Designing a Minibinder for a Rhodococcus KTSC Domain

A binder at this site had to satisfy several kinds of chemistry at once. Aromatic rings lay near positively charged side chains and small polar ones, and glycines left stretches of backbone exposed. Covering such a surface displaces water from its polar groups, which then need new partners. The target was a KTSC domain-containing protein from Rhodococcus, and the binder was a 93-residue miniprotein. All structures were predictions, and every change in binding came from a computational model assessing them, with nothing measured.

Target sequence: MHLTPIRSRNVRAVGYHPGSRTLAVAFHSGGTYEYYDVAQVLFDELTNSVPRPWTRVGAAVKRHGCAPIRASLR

Starting binder: SEEEDFELANKFIKELQKEAEKHGITIQGDIDEDEDIEIELRAFVPKKDKNGEEKTKFLDLGPPIKLSEIKDPKKALALKAAAIKRAMALKLQ

In the starting model, the binder's first helix lay along the target's Arg9, Ser29 and Gly30. Its first strand ran past the target's Tyr33, Asn10, Trp54 and Lys62, and its second reached Cys66 and Pro68.

Given phenylalanine in place of Gln17, in the binder's first helix, the variant in round 1 was expected to fall short of the starting design in binding. The glutamine had hydrogen-bonded to the backbone of the target's Gly30, whereas the ring only rested against Gly31. A backbone bond from binder Ile27 to target Tyr33 also disappeared. Nonpolar contact was probably a poor exchange for these bonds.

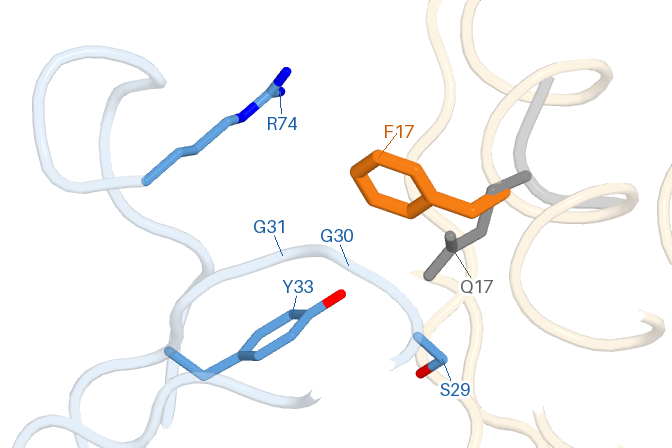
Phenylalanine (orange) in place of binder Gln17 (gray), with the target's Ser29, Gly30, Gly31 and Tyr33 in blue. Only one of the repeated predictions is pictured each time, with dashes for its possible hydrogen bonds; only those that persist from model to model count as bonds in the text.

In round 2, arginine in place of Gln17, asparagine in place of Glu54 and methionine in place of Thr56 rendered the binder far more potent in the prediction. Arg17 bonded to the backbone of the target's Ser29 and lay against Gly30. In the binder's third strand, Met56 packed against the target's Ala67 and Pro68, which threonine had only grazed, while position 54 had no lasting contact before or after. No single mutation could be credited, and all three entered the running best.

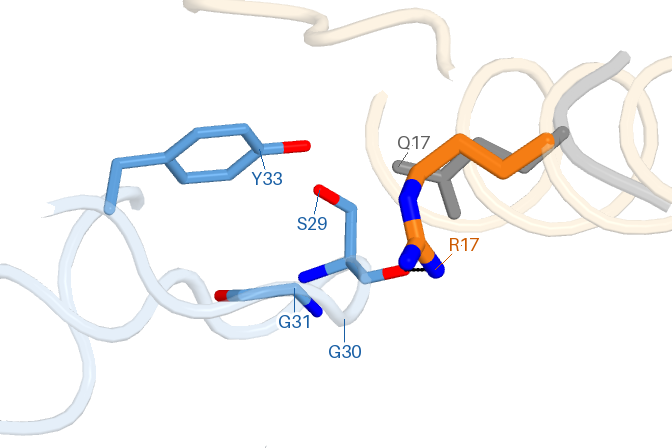
Arginine in place of binder Gln17, near the target's Ser29, Gly30, Gly31 and Tyr33.

Round 3 put serine in place of Arg17 in the binder, which weakened predicted binding. The arginine's bond to the target's Ser29 backbone and its packing against Gly30 both vanished, and serine made no lasting contact of its own. It could donate a hydrogen bond but was presumably too short to deliver one.

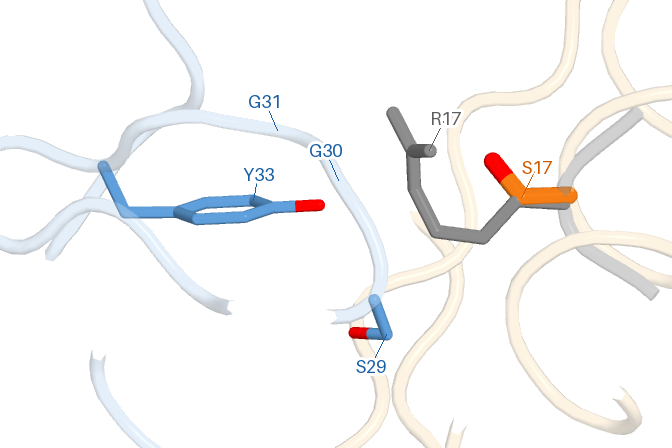
Serine in place of binder Arg17, with the target's Ser29, Gly30, Gly31 and Tyr33.

Lysine in place of Arg17, in round 4, was likely a far poorer binder than the running best. Lysine still lay against the target's Gly30, but bonded to Tyr33 instead of the Ser29 backbone. Positive charge alone thus seemed insufficient, and arginine's broad, flat guanidinium group may have suited this backbone better. The contacts did not explain why the loss was so large.

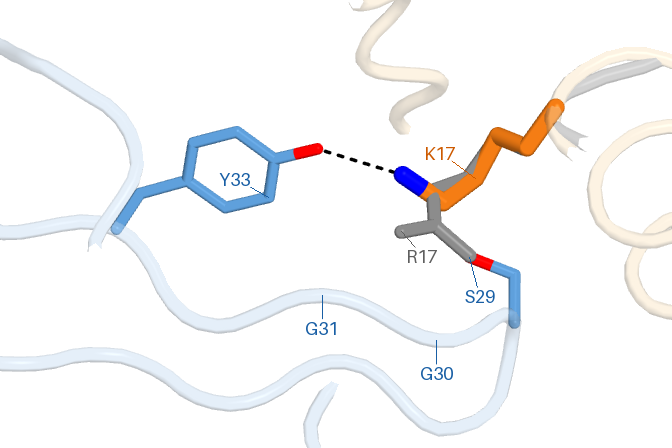
Lysine in place of binder Arg17, beside the target's Ser29, Gly30 and Tyr33.

In round 5, aspartate in place of Gln28, in the first strand of the running best, shifted predicted binding sharply for the worse. Glutamine had packed against the target's Tyr33 and hydrogen-bonded to Tyr35. Aspartate stayed against Tyr33 and bonded to it, but let go of Tyr35. Shortening the side chain and placing a charge among aromatic rings could both have been costly.

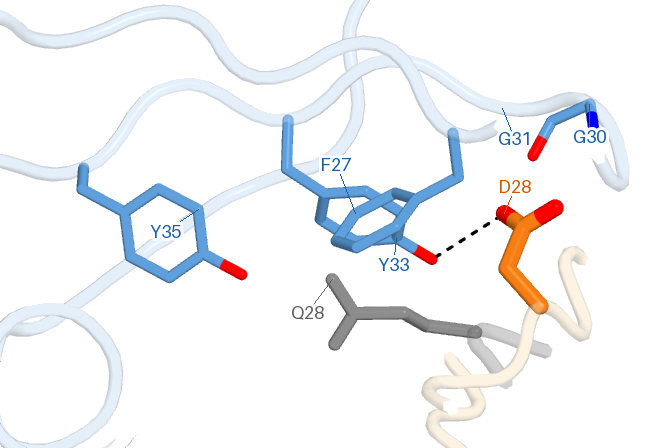
Aspartate in place of binder Gln28, among the target's Phe27, Tyr33 and Tyr35.

Given serine in place of Gln28, the round 6 variant was expected to fall far short of the running best. Serine also touched the target's Tyr33 without bonding to Tyr35. Because it was neutral, unwanted charge could not explain both results, and insufficient reach was the likelier shared cause.

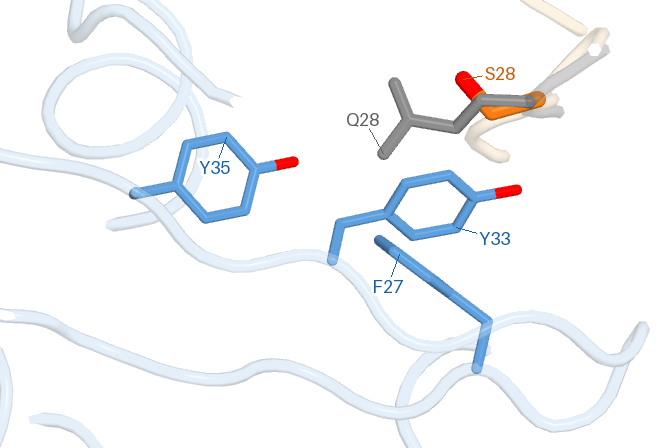
Serine in place of binder Gln28, with the target's Phe27, Tyr33 and Tyr35.

In round 7, leucine in place of Phe6, in the first helix, rendered the modelled binder much less potent. Either residue packed against the target's Arg9, but with leucine the binder's Glu2 and Glu3 no longer did. An aromatic face can attract a guanidinium group through a cation–pi interaction, which leucine cannot offer, and this may have helped hold the arginine in position.

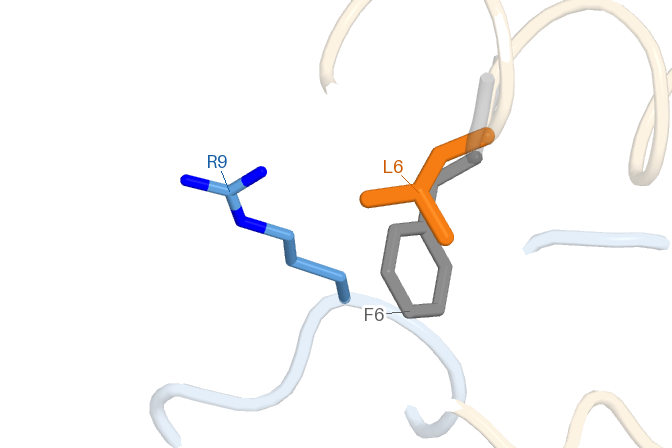
Leucine in place of binder Phe6, next to the target's Arg9.

Round 8 brought glutamate in place of Asp30 in the binder's first strand, and predicted binding weakened. Aspartate had hydrogen-bonded to the target's Asn10 and Trp54 and formed a salt bridge with Lys62. Glutamate kept the latter two partners and added packing against Phe27 and Trp54, but lost the Asn10 bond. The extra methylene apparently placed the same charge less well.

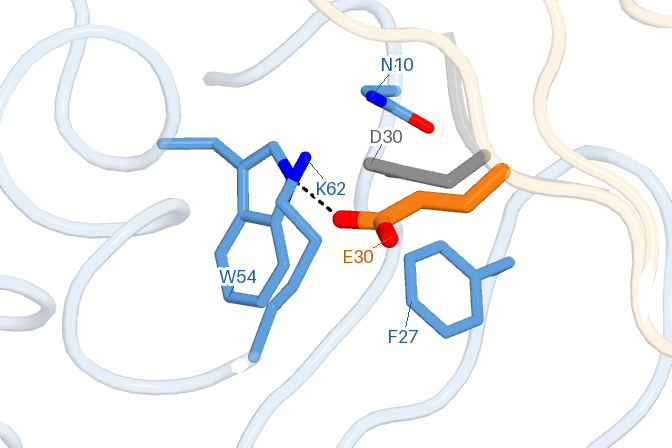
Glutamate in place of binder Asp30, amid the target's Asn10, Phe27, Trp54 and Lys62.

Round 9 combined tyrosine in place of Glu2, valine in place of Phe6 and lysine in place of Glu7, giving what was likely a much poorer binder. Tyr2 and Val6 still touched the target's Arg9, but the salt bridge from Glu2 was gone. Position 7 had no lasting contact in either form. Losing the ring at position 6 echoed round 7, though making this helix more positive near an arginine could also have contributed.

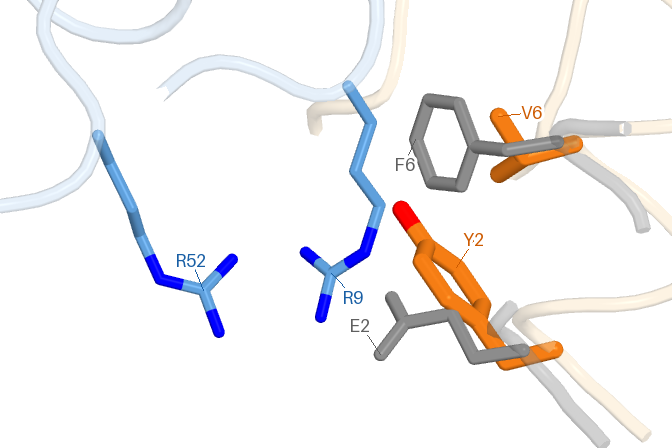
Tyrosine in place of binder Glu2 and valine in place of Phe6, with the target's Arg9 and Arg52.

In round 10, tyrosine in place of Phe44, in the second strand of the running best, shifted predicted binding favorably. The ring remained against the target's Tyr33, Cys66 and Pro68 while leaving Ala67, and binder Arg17 gained a bond to the target's Gly30 backbone. Tyrosine preserved aromatic packing and added a hydroxyl, though these contacts did not clearly account for the gain. The mutation was carried forward.

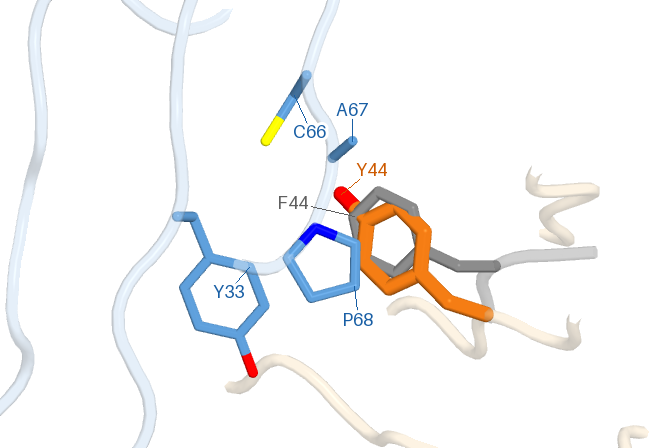
Tyrosine in place of binder Phe44, with the target's Tyr33, Cys66, Ala67 and Pro68.

Given tryptophan in place of Glu3, tyrosine in place of Ile13 and isoleucine in place of Gln28, the round 11 variant was expected to bind far less well than the running best. Previously Glu3 had brushed the target's Arg9, Ile13 had packed against Ser29, and Gln28 had engaged Phe27, Tyr33 and Tyr35. The variant could not be placed reliably on the target, so its contacts were unknown. Isoleucine removed an amide that had seemed important earlier, but either bulky newcomer in the helix might also have interfered.

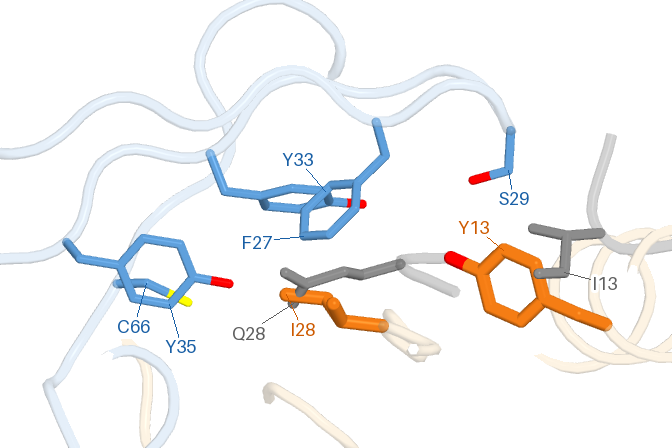
Isoleucine in place of binder Gln28 and tyrosine in place of Ile13, with the target's Phe27, Ser29, Tyr33 and Tyr35.

In round 12, tyrosine in place of Glu2, glutamate in place of Asp30 and glycine in place of Ile37 rendered the binder far less potent in the model. Tyr2 traded the salt bridge with the target's Arg9 for a hydrogen bond, and Glu30 again kept Trp54 and Lys62 without bonding to Asn10. Loop position 37 made no lasting contact either way, although glycine could have loosened the loop. The binder shifted on the target, and its Asn10 and Ile13 came away from the target's Ser29. The blame could not be apportioned.

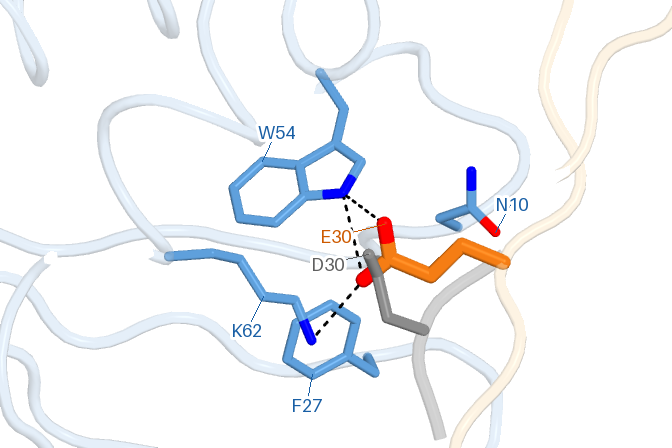
Glutamate in place of binder Asp30, with the target's Asn10, Phe27, Trp54 and Lys62.

Round 13 set proline in place of Glu33 in the loop after the binder's first strand, which strengthened predicted binding. Glutamate had bonded to the target's Thr55, whereas proline packed against Arg52. Elsewhere, binder Gln28 gained bonds to the target's Ser29 and Gly30 backbone, and Arg17 switched its bond from the Gly30 backbone to that of Ser29. Proline restricts backbone rotation, so it may have steadied the neighboring strand. It joined the running best.

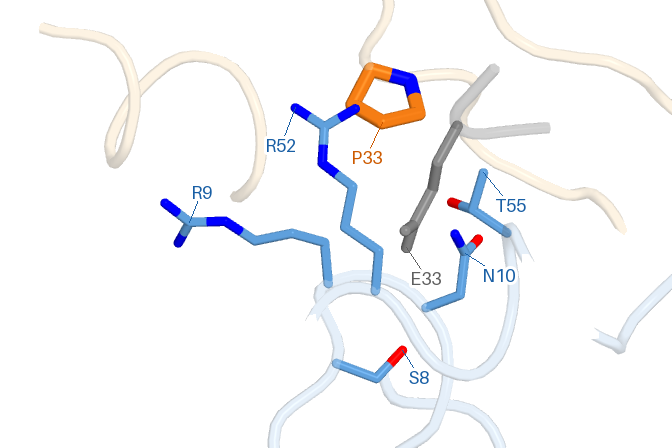
Proline in place of binder Glu33, near the target's Asn10, Arg52 and Thr55.

Glutamate in place of Thr26, in round 14, likely made a far poorer binder than the running best. At this first-strand position, threonine had only skimmed the target's Tyr33 and Pro68. Glutamate packed against both and bonded to Tyr33, but binder Arg17 and Gln28 lost their bonds to the target's Ser29. The new contacts perhaps could not repay that disturbance and the cost of partly burying a carboxylate.

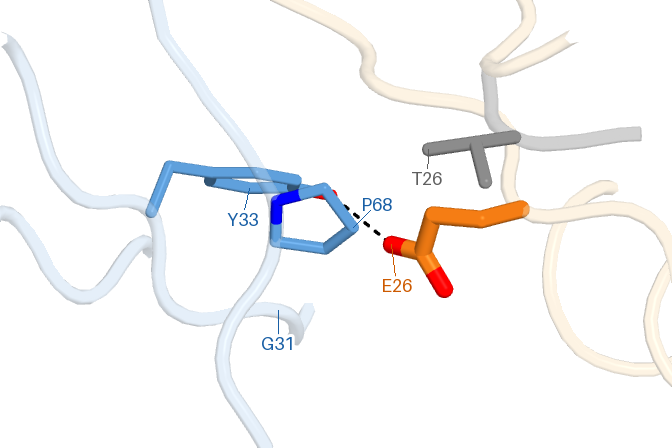
Glutamate in place of binder Thr26, with the target's Gly31, Tyr33 and Pro68.

In round 15, arginine in place of Gln28, introduced into the running best, shifted predicted binding strongly downward. Glutamine had been packing against the target's Phe27 and Tyr33 while bonding to Ser29, Tyr33 and the Gly30 backbone. With arginine, no dependable arrangement of the complex emerged. Longer and shorter replacements had now fared badly, suggesting a need for a neutral amide of glutamine's length.

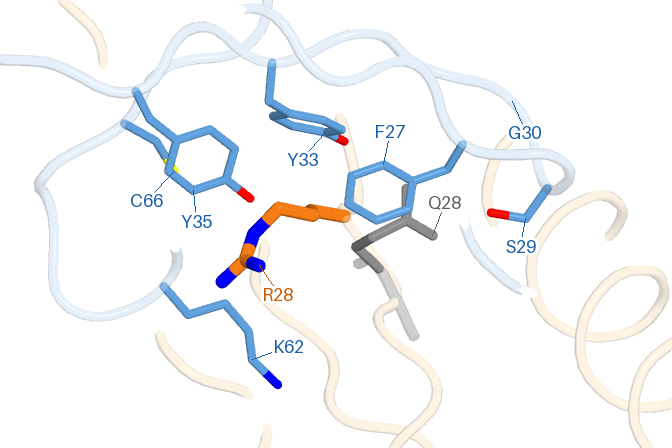
Arginine in place of binder Gln28, with the target's Phe27, Ser29, Gly30 and Tyr33.

Given asparagine in place of Asp30, the round 16 variant was expected to trail the running best by a wide margin. Asparagine kept the hydrogen bond to the target's Trp54 and added one to Asn10, but could not form the salt bridge with Lys62. Binder Arg17 and Gln28 also released the target's Ser29. Read beside round 8, this suggested that position 30 needed both aspartate's charge and its length.

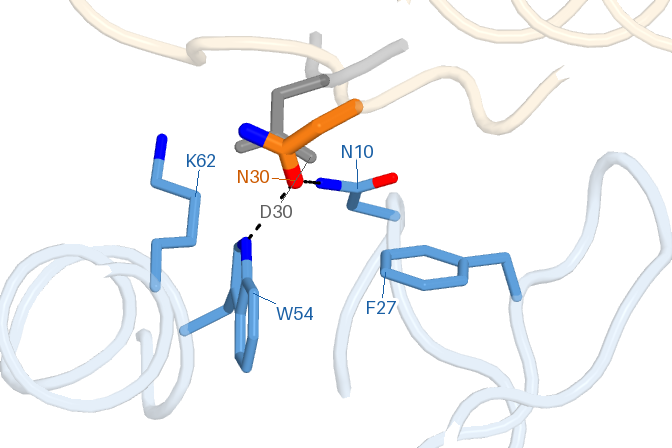
Asparagine in place of binder Asp30, among the target's Asn10, Phe27, Trp54 and Lys62.

In round 17, histidine in place of Ile31, in the first strand, rendered the binder much less potent by prediction. The backbone bond to the target's Asn10 survived, and histidine added packing against that residue, but binder Arg17 and Gln28 again lost their bonds to the target's Ser29. Isoleucine's branched, nonpolar side chain favors strands and may have supported the binder's own structure. The local contacts did not explain the loss.

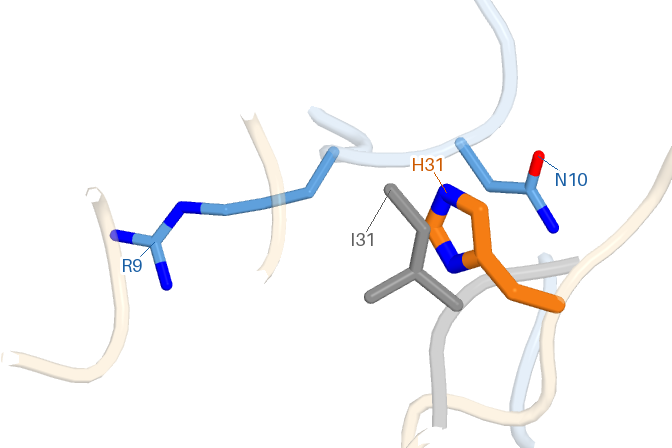
Histidine in place of binder Ile31, beside the target's Arg9 and Asn10.

Round 18 put isoleucine in place of Pro33 in the binder, greatly weakening predicted binding. Packing against the target's Arg52 gave way to a glancing contact with Thr55, and the bonds from binder Arg17 and Gln28 to the target's Ser29 disappeared. Since proline had outperformed both a charged and a nonpolar residue, its shape or rigidity seemed to matter more than hydrophobicity.

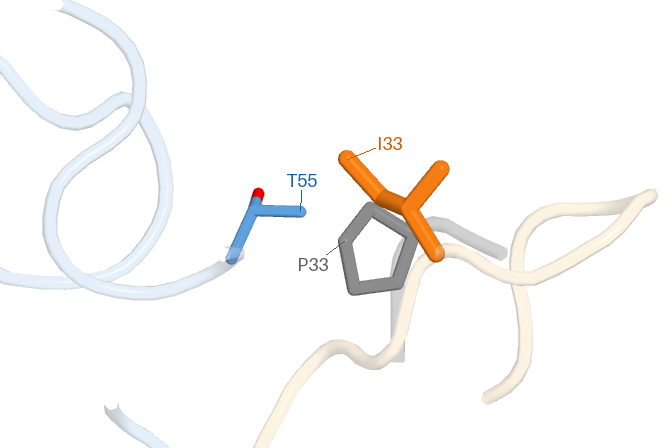
Isoleucine in place of binder Pro33, with the earlier binder overlaid on the new pose and the target's Thr55 shown.

The best design overall was that of round 13, predicted to bind far better than the start. It carried the mutations to Arg17, Pro33, Tyr44, Asn54 and Met56.

Final binder: SEEEDFELANKFIKELRKEAEKHGITIQGDIDPDEDIEIELRAYVPKKDKNGENKMKFLDLGPPIKLSEIKDPKKALALKAAAIKRAMALKLQ

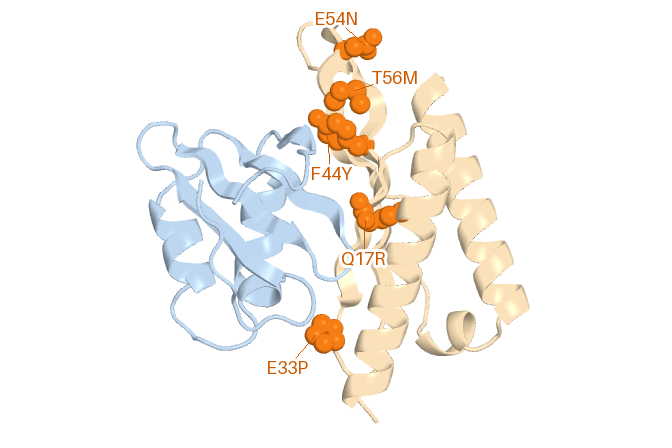
The final complex, with the target pale blue, the binder pale orange and the side chains that differ from the start as orange spheres.

The predictions favored an interface carried by the binder's first helix and first strand. In the helix, they preferred aromatic Phe6 against the target's Arg9, with acidic residues nearby, and Arg17 reaching the target's backbone at Ser29 and Gly30. In the strand, they preferred the neutral amide of Gln28 beside the target's Phe27 and Tyr33, and the short carboxylate of Asp30 between its Trp54 and Lys62. They also favored isoleucine at binder position 31, proline at 33 against the target's Arg52, and tyrosine at 44, which in the final model packed against the target's Cys66 and Pro68 and bonded to the Cys66 backbone. The separate worth of binder Asn54 and Met56 remained unknown.

The predictions argued against an aliphatic residue at binder position 6, glutamate at 26, and changes of length or charge at 28 and 30. Even lysine for arginine, or glutamate for aspartate, was disfavored, as were added local contacts that came at the expense of the hydrogen bonds around the target's Ser29.